# Mutations in a minibinder designed against a Nitrospira DUF1902 protein

The starting design was a 64-residue minibinder that rested its first helix and the following loop against a DUF1902 domain-containing protein from an unclassified Nitrospira. All structures and changes in binding described here were computed, not measured.

Target sequence, possibly a single domain: MKKPASVTLNVLGVREGETWCAIALEMSLLGYGKTFEKAFEDLQETIIAQVTYAIDHHQTIDHIFIPAEPHYFELHARLKSEALKNRFLNRIQSQQTVYRVGSMRVPRIKASSRPEPQPVS

Starting binder: SLFEIEREAQEAFRRRGLPVNAFRLGRKTKEHLEEIVREAEKYAGDDGEIRRVIEKLKAAAEAL

Computed backbone of the complex, before any changes:
Amino acid sequence: MKKPASVTLNVLGVREGETWCAIALEMSLLGYGKTFEKAFEDLQETIIAQVTYAIDHHQTIDHIFIPAEPHYFELHARLKSEALKNRFLNRIQSQQTVYRVGSMRVPRIKASSRPEPQPVS
Amino acid sequence: SLFEIEREAQEAFRRRGLPVNAFRLGRKTKEHLEEIVREAEKYAGDDGEIRRVIEKLKAAAEAL
Repeated sequence: MKKPASVTLNVLGVREGETWCAIALEMSLLGYGKTFEKAFEDLQETIIAQVTYAIDHHQTIDHIFIPAEPHYFELHARLKSEALKNRFLNRIQSQQTVYRVGSMRVPRIKASSRPEPQPVS
Repeated sequence: SLFEIEREAQEAFRRRGLPVNAFRLGRKTKEHLEEIVREAEKYAGDDGEIRRVIEKLKAAAEAL
């Protein structure tokens, strides 16, 4: 069973006023929308845009994977743990209208190097 | 709000094929916003929309 060539990003959603922001924590990239779902979709476009730019300008993967500050990862973990606790206790989670957590799978950037020459048969 | 300014800046860059990670997430401090401004100014040239968004970011930084 072959695992798809992808990576999973931790996504934190934050709402201020009427606007949601979705953050891919491993990349420090942002998407915006009127709902978390729309911000998540916009985040996908942002990631595509940055990957495209990096490829076109011959940037290394380190120019894409710039992680957010640790306190964002800590917040994400805390929110995820709280959601898990509520499910374990069979409680309807008190909706925090300001935060969401999620994850996003993105294709791996293939380290495209020329294959080594085939052995002469 | 700061979200709206950052959204505007990111959209302007994305439409122009410029690097959107110039507006990467960080603490909302004056120093971080000034770093974002310096990064964005590398790409502004004579572009009026980008110049306007940079001025909004500078004003936000002064308010912190």

The binder's helix ran from the target strands bearing E16, T19 and Y32 to the target helix bearing D42 and T46. Its loop passed target Q50 and Y53, paired with the backbone of target S28, and reached target E69 and Y72. Each round mutated the running best, initially this design, and was compared with it.

## Round 1

R14→M replaced an arginine that formed a salt bridge with target D42, hydrogen-bonded to T46 and lay against E45 and A49. Predicted binding was much weaker, and the binder could not be placed reliably. Methionine is uncharged and probably could not replace the polar interactions.

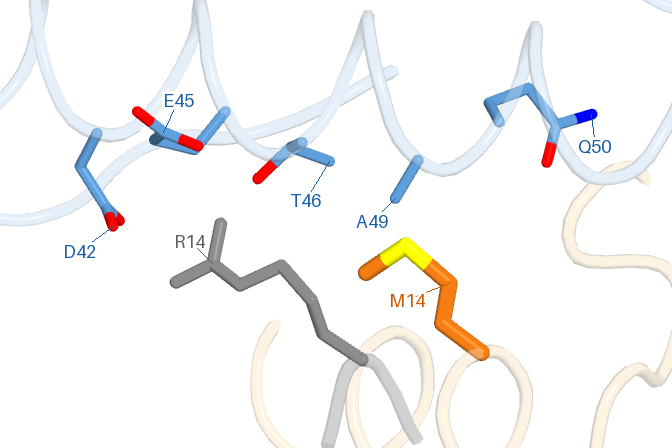
R14→M near target D42, E45, T46 and A49, with the old side chain gray, the new one orange and target residues blue. The close-ups each come from a single predicted structure, whose polar contacts are dashed; the discussion ignores those that don't recur across predictions.

## Round 2

F3→M + R14→H + N21→H + R27→N altered contacts with target E16 and C21 (F3), D42 and T46 (R14), Q50 and H63 (N21), and E69 (R27). The variant was a far poorer predicted binder. In a different pose, binder H14 met target L29 and Q50, while binder H21 and N27 made little contact. Losing both arginine salt bridges may have contributed, but no mutation was isolated.

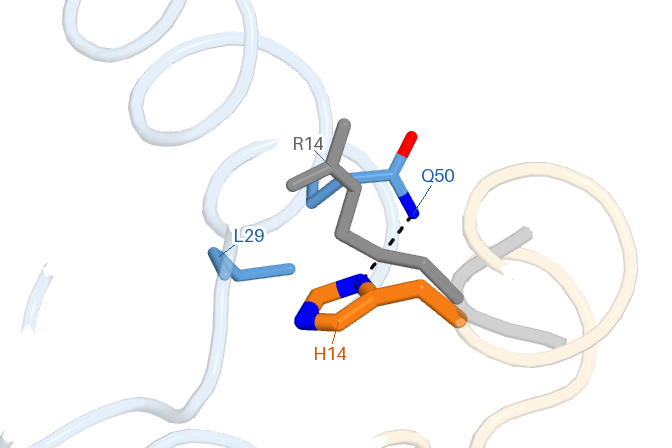
R14→H near target L29 and Q50, with the old binder superposed on the new pose.

## Round 3

F3→S removed an aromatic ring that rested against target E16 and C21. Predicted binding was stronger, and this became the running best. The serine hydrogen-bonded to target E16, and binder R24 gained contact with target I66, although binder E4 lost its bond to target T19. A small hydroxyl plausibly suited the glutamate better than a nonpolar ring.

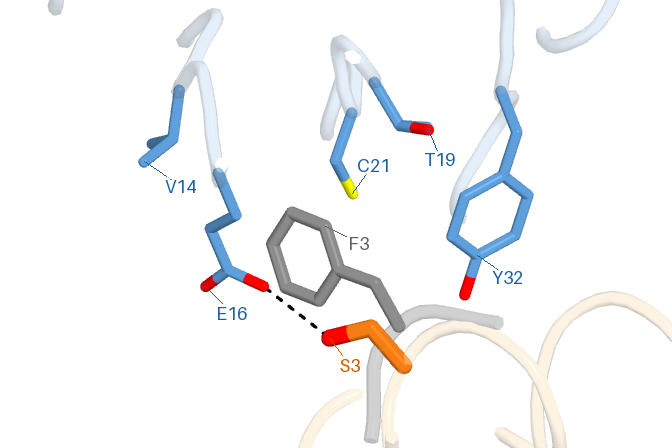
F3→S near target E16, T19, C21 and Y32.

## Round 4

V20→P changed a loop valine that contacted target T46 and Q50 and made a backbone hydrogen bond to Q50. It was predicted to be severely damaging, and no dependable pose emerged. Proline lacks a backbone NH and restricts the chain, either of which may have mattered in this sequence.

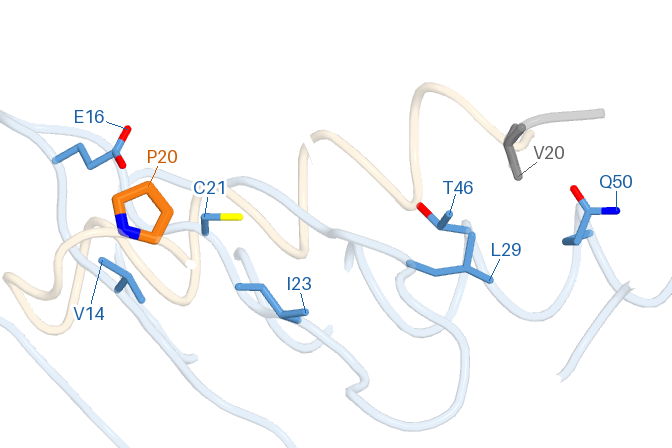
V20→P superposed on the earlier pose, with target residues including L29, T46 and Q50.

## Round 5

S3→K replaced the serine hydrogen-bonded to target E16. The result was a much poorer predicted binder whose placement was uncertain. Although lysine could in principle pair with glutamate, its length may have suited this spot badly.

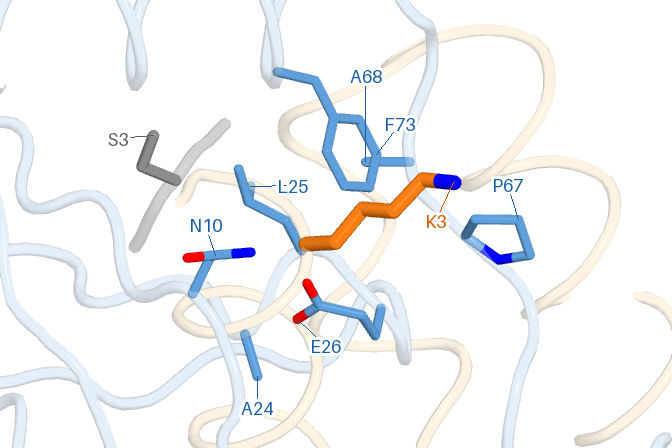
S3→K superposed on the earlier pose, with target residues including N10, E26 and F73.

## Round 6

L25→A shortened a leucine that touched target I23, S28, L30 and Y72 and paired with the S28 backbone. The mutation was predicted to be advantageous and was carried forward. Alanine kept the backbone pairing and the contacts with target I23, L30 and Y72. Binder G26 formed a backbone hydrogen bond to target Y72, and binder R27 met target H71, suggesting that less bulk let the loop settle.

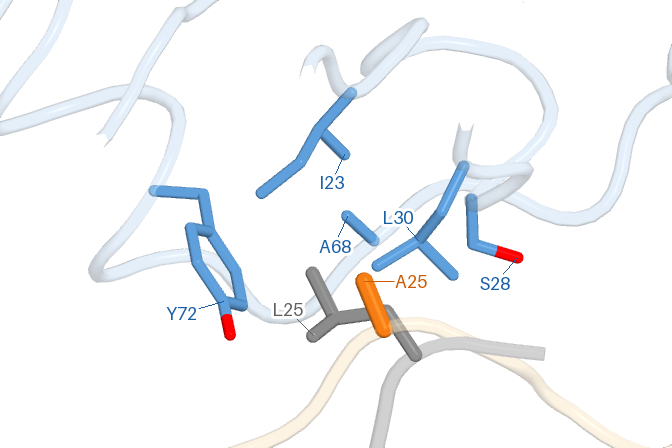
L25→A near target I23, S28, L30 and Y72.

## Round 7

V20→P was applied to the new running best, where the valine touched target T46, A49 and Q50 and retained its backbone bond to Q50. Predicted binding was far weaker. The pose shifted, leaving the proline without lasting contact, while binder R24 lost target I66 and binder A25 lost target I23 and Y72. The surrounding interface apparently could not compensate for the altered backbone.

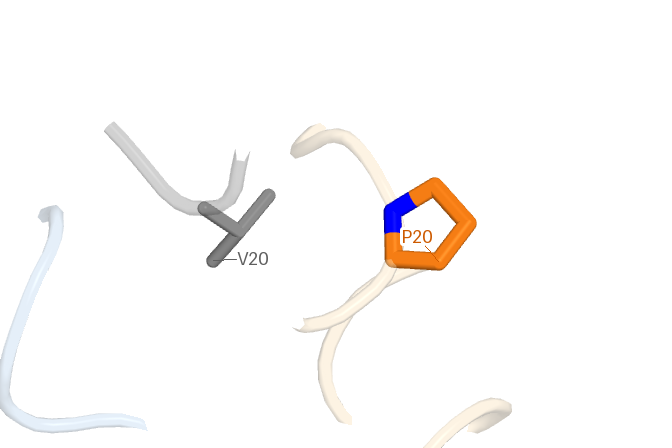
V20→P with the old binder superposed on the new pose and no target residue close enough to draw.

## Round 8

N21→P replaced an asparagine that lay against target Q50, bonded to it through the backbone, and hydrogen-bonded to the backbone of target H63. This was predicted to be highly damaging, and the complex had no trustworthy arrangement. Proline has neither a backbone NH nor a polar side chain, so probably could not sustain these bonds.

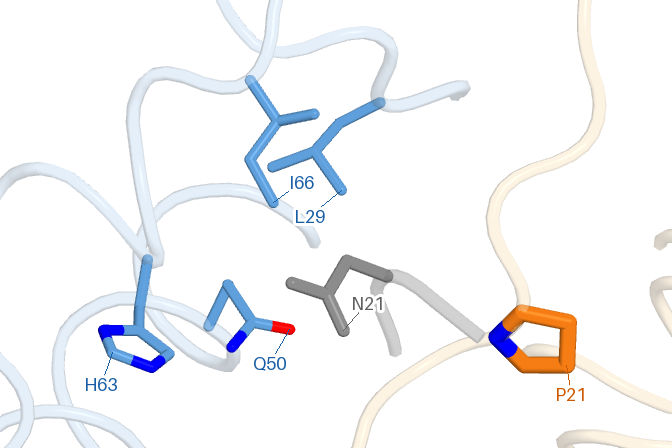
N21→P superposed on the earlier pose, near target Q50, H63 and I66.

## Round 9

Q10→I removed a glutamine hydrogen-bonded to target T46 and the backbone of target L30. It was predicted to be tolerated, with no clear gain, and was not kept. Isoleucine leaned on target L30, and binder S3 and E6 engaged target Y32, while binder A25 lost target I23. The new contacts may have offset the lost bonds.

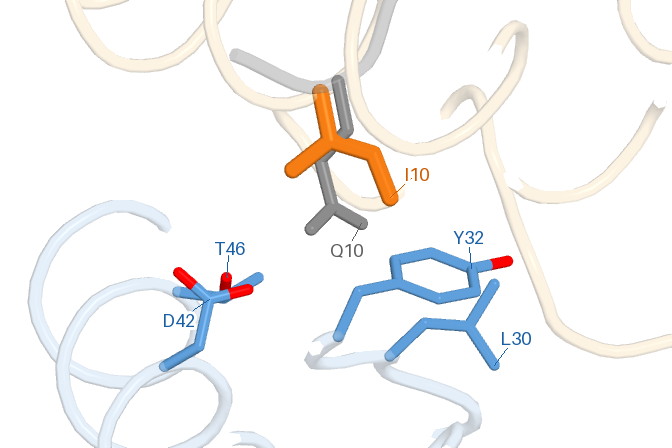
Q10→I near target L30, Y32, D42 and T46.

## Round 10

E6→S shortened a glutamate that only grazed target Y32. Predicted binding was essentially unchanged, and the running best stood. Serine made similarly marginal contact, suggesting that neither side chain contributed much.

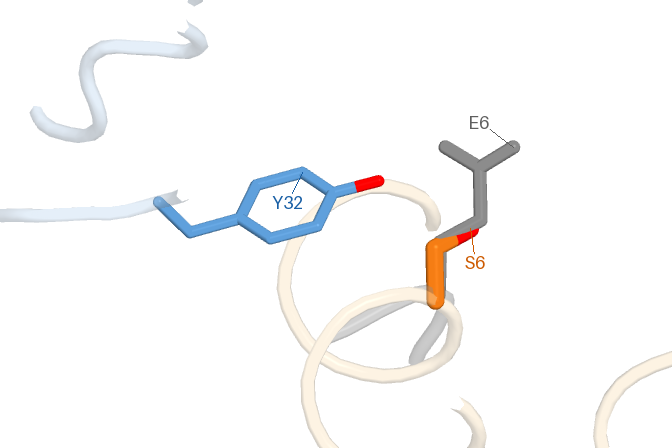
E6→S near target Y32.

## Round 11

R7→L + L18→I + F23→W + A25→Q changed R7, which lay against target Y32; L18 and F23, which brushed target Y53 and S28/L30, respectively; and A25, beside target I23, L30 and Y72. The variant was a far poorer predicted binder with no reliable pose. Added bulk at binder positions 23 and 25 may have crowded the loop, though the causes could not be separated.

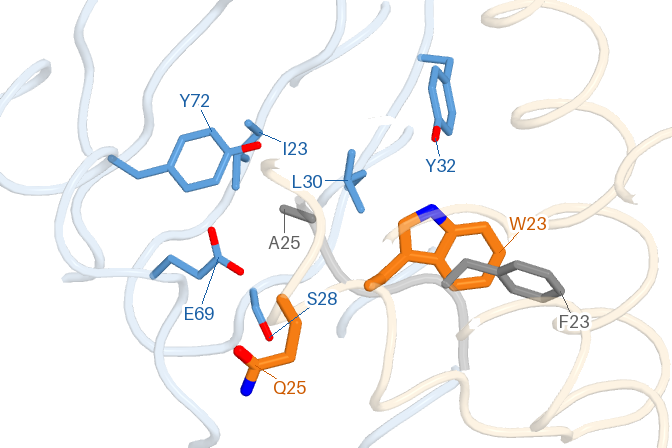
A25→Q and F23→W superposed on the earlier pose, near target I23, S28, L30 and Y72.

## Round 12

R24→K + A25→L + G26→A + K28→N altered loop contacts with target S28 and I66 (R24), I23, L30 and Y72 (A25), Y72 (G26), and E16 (K28, a salt bridge). Predicted binding was much weaker, and the binder's position was unresolved. Restoring leucine reversed an earlier gain, but the lost charge or glycine flexibility could also have mattered.

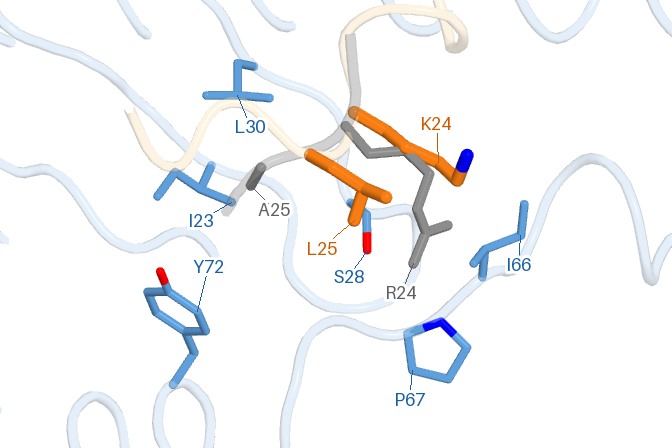
A25→L and R24→K near target I23, S28, L30, I66 and Y72.

## Round 13

F23→Y added a hydroxyl to a ring that scarcely reached target S28 and L30. It was predicted to be strongly damaging. Tyrosine remained just as peripheral; binder A25 lost target Y72, and binder E6 gained a hydrogen bond to target Y32. These small changes did not explain the size of the effect.

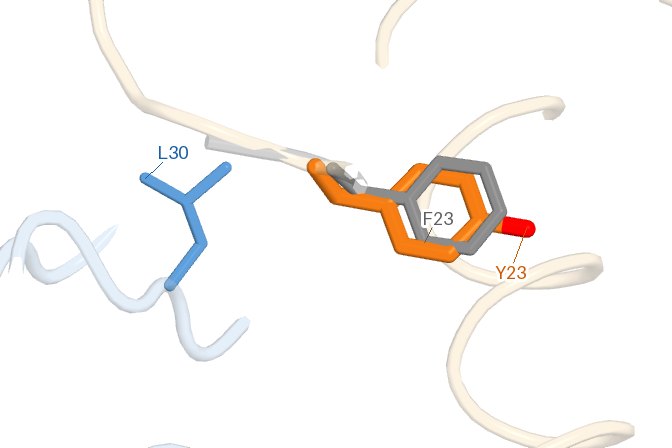
F23→Y near target L30.

## Round 14

E4→Q + V20→F + R24→H + R27→T changed E4, at the fringe of target T19; V20, against target T46, A49 and Q50; R24, against target S28 and I66; and R27, hydrogen-bonded to target H71. Predicted binding was far weaker, with no credible placement. A bulky ring at position 20 or removal of the arginines could have been responsible.

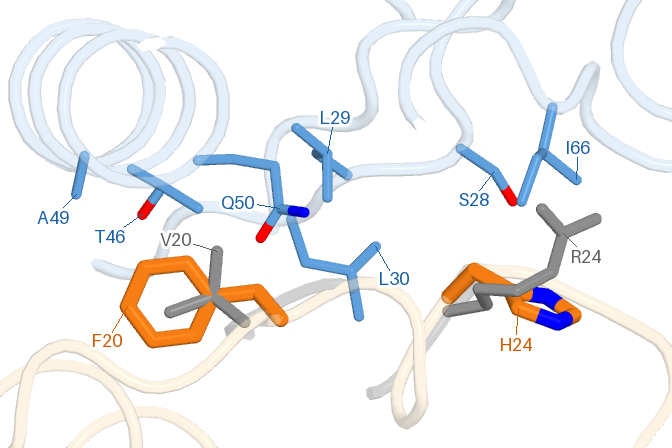
V20→F and R24→H near target S28, T46, A49, Q50 and I66.

## Round 15

R14→Y + P19→A + V20→S + A25→N altered contacts with target D42 and T46 (R14), Y53 (P19), A49 and Q50 (V20), and I23, L30 and Y72 (A25). This gave a much poorer predicted binder that could not be positioned with confidence. Removing R14 had been costly alone and was a plausible contributor.

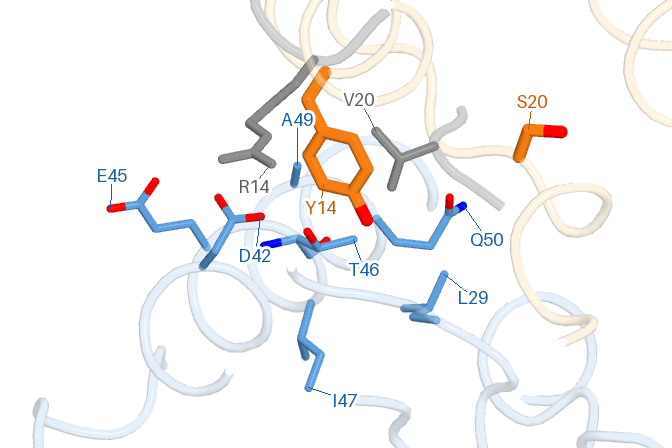
R14→Y and V20→S superposed on the earlier pose, near target D42, T46, A49 and Q50.

## Round 16

A25→I enlarged the alanine that touched target I23, L30 and Y72 and paired with target S28. The mutation was predicted to be severely damaging. Isoleucine kept these contacts, but binder G26 lost its bond to target Y72 and binder R27 no longer rested on target H71. This reversed the gains of round 6, suggesting that bulk here displaced the neighboring loop.

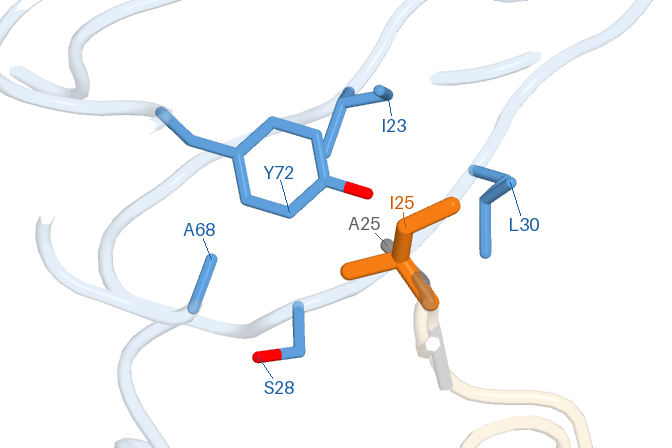
A25→I near target I23, S28, L30 and Y72.

## Round 17

E6→F + R7→K + Q10→I + V20→P changed E6 and R7, beside target Y32; Q10, bonded to target L30 and T46; and V20, against target T46, A49 and Q50. The variant was a better predicted binder and became the running best.

Binder F6 covered target L30 and Y32, binder I10 met target L30 and T46, and binder K7 added a salt bridge to target D42 while staying against Y32. Binder P20 kept the valine's nonpolar contacts without its backbone bond, and binder A25 lost target I23. Since Q10→I alone had been neutral and V20→P damaging, firmer helix contacts may have accommodated the proline, but no single mutation could be credited.

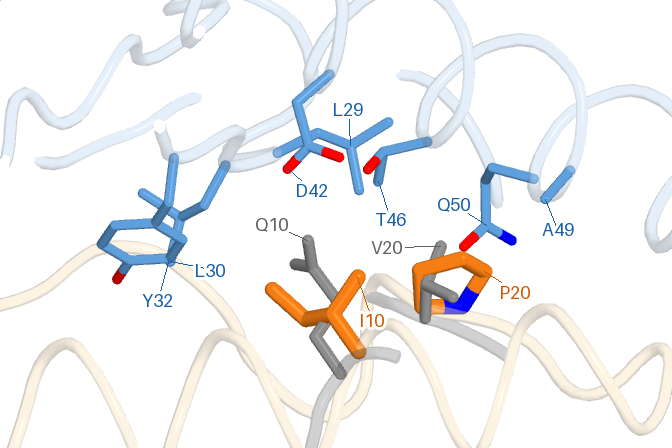
V20→P and Q10→I near target L30, Y32, T46, A49 and Q50.

## The best design and the target's preferences

The best design came from round 17 and carried F3→S + E6→F + R7→K + Q10→I + L25→A + V20→P. It was a far better predicted binder than the starting design, with a confidently modelled interface, although binder E11 lay near the like-charged target D42.

Final binder: SLSEIFKEAIEAFRRRGLPPNAFRAGRKTKEHLEEIVREAEKYAGDDGEIRRVIEKLKAAAEAL

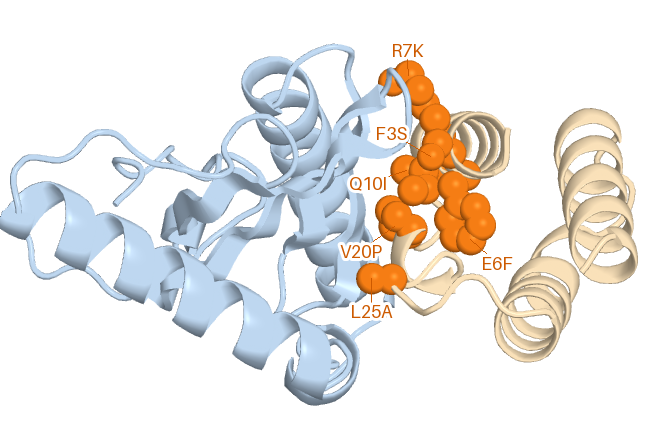
The final complex, with the target pale blue, the binder pale orange and side chains that differ from the start as orange spheres.

Along the binder's helix, the predictions favored a small polar residue at position 3 facing target E16 and an arginine at 14 engaging target D42 and T46. Nonpolar residues at 6 and 10 over target L30, with lysine at 7 near target D42, were favored as part of a combination.

In the binder's loop, they favored a compact nonpolar residue at 20, asparagine at 21 for target Q50 and H63, and alanine at 25 to pair with target S28 without crowding. Binder P19, R24, G26, R27 and K28 completed the interface, though none was tested alone. The predictions argued against replacing R14, lysine at 3, proline at 21, tyrosine at 23, larger residues at 25, and proline at 20 without the accompanying helix mutations.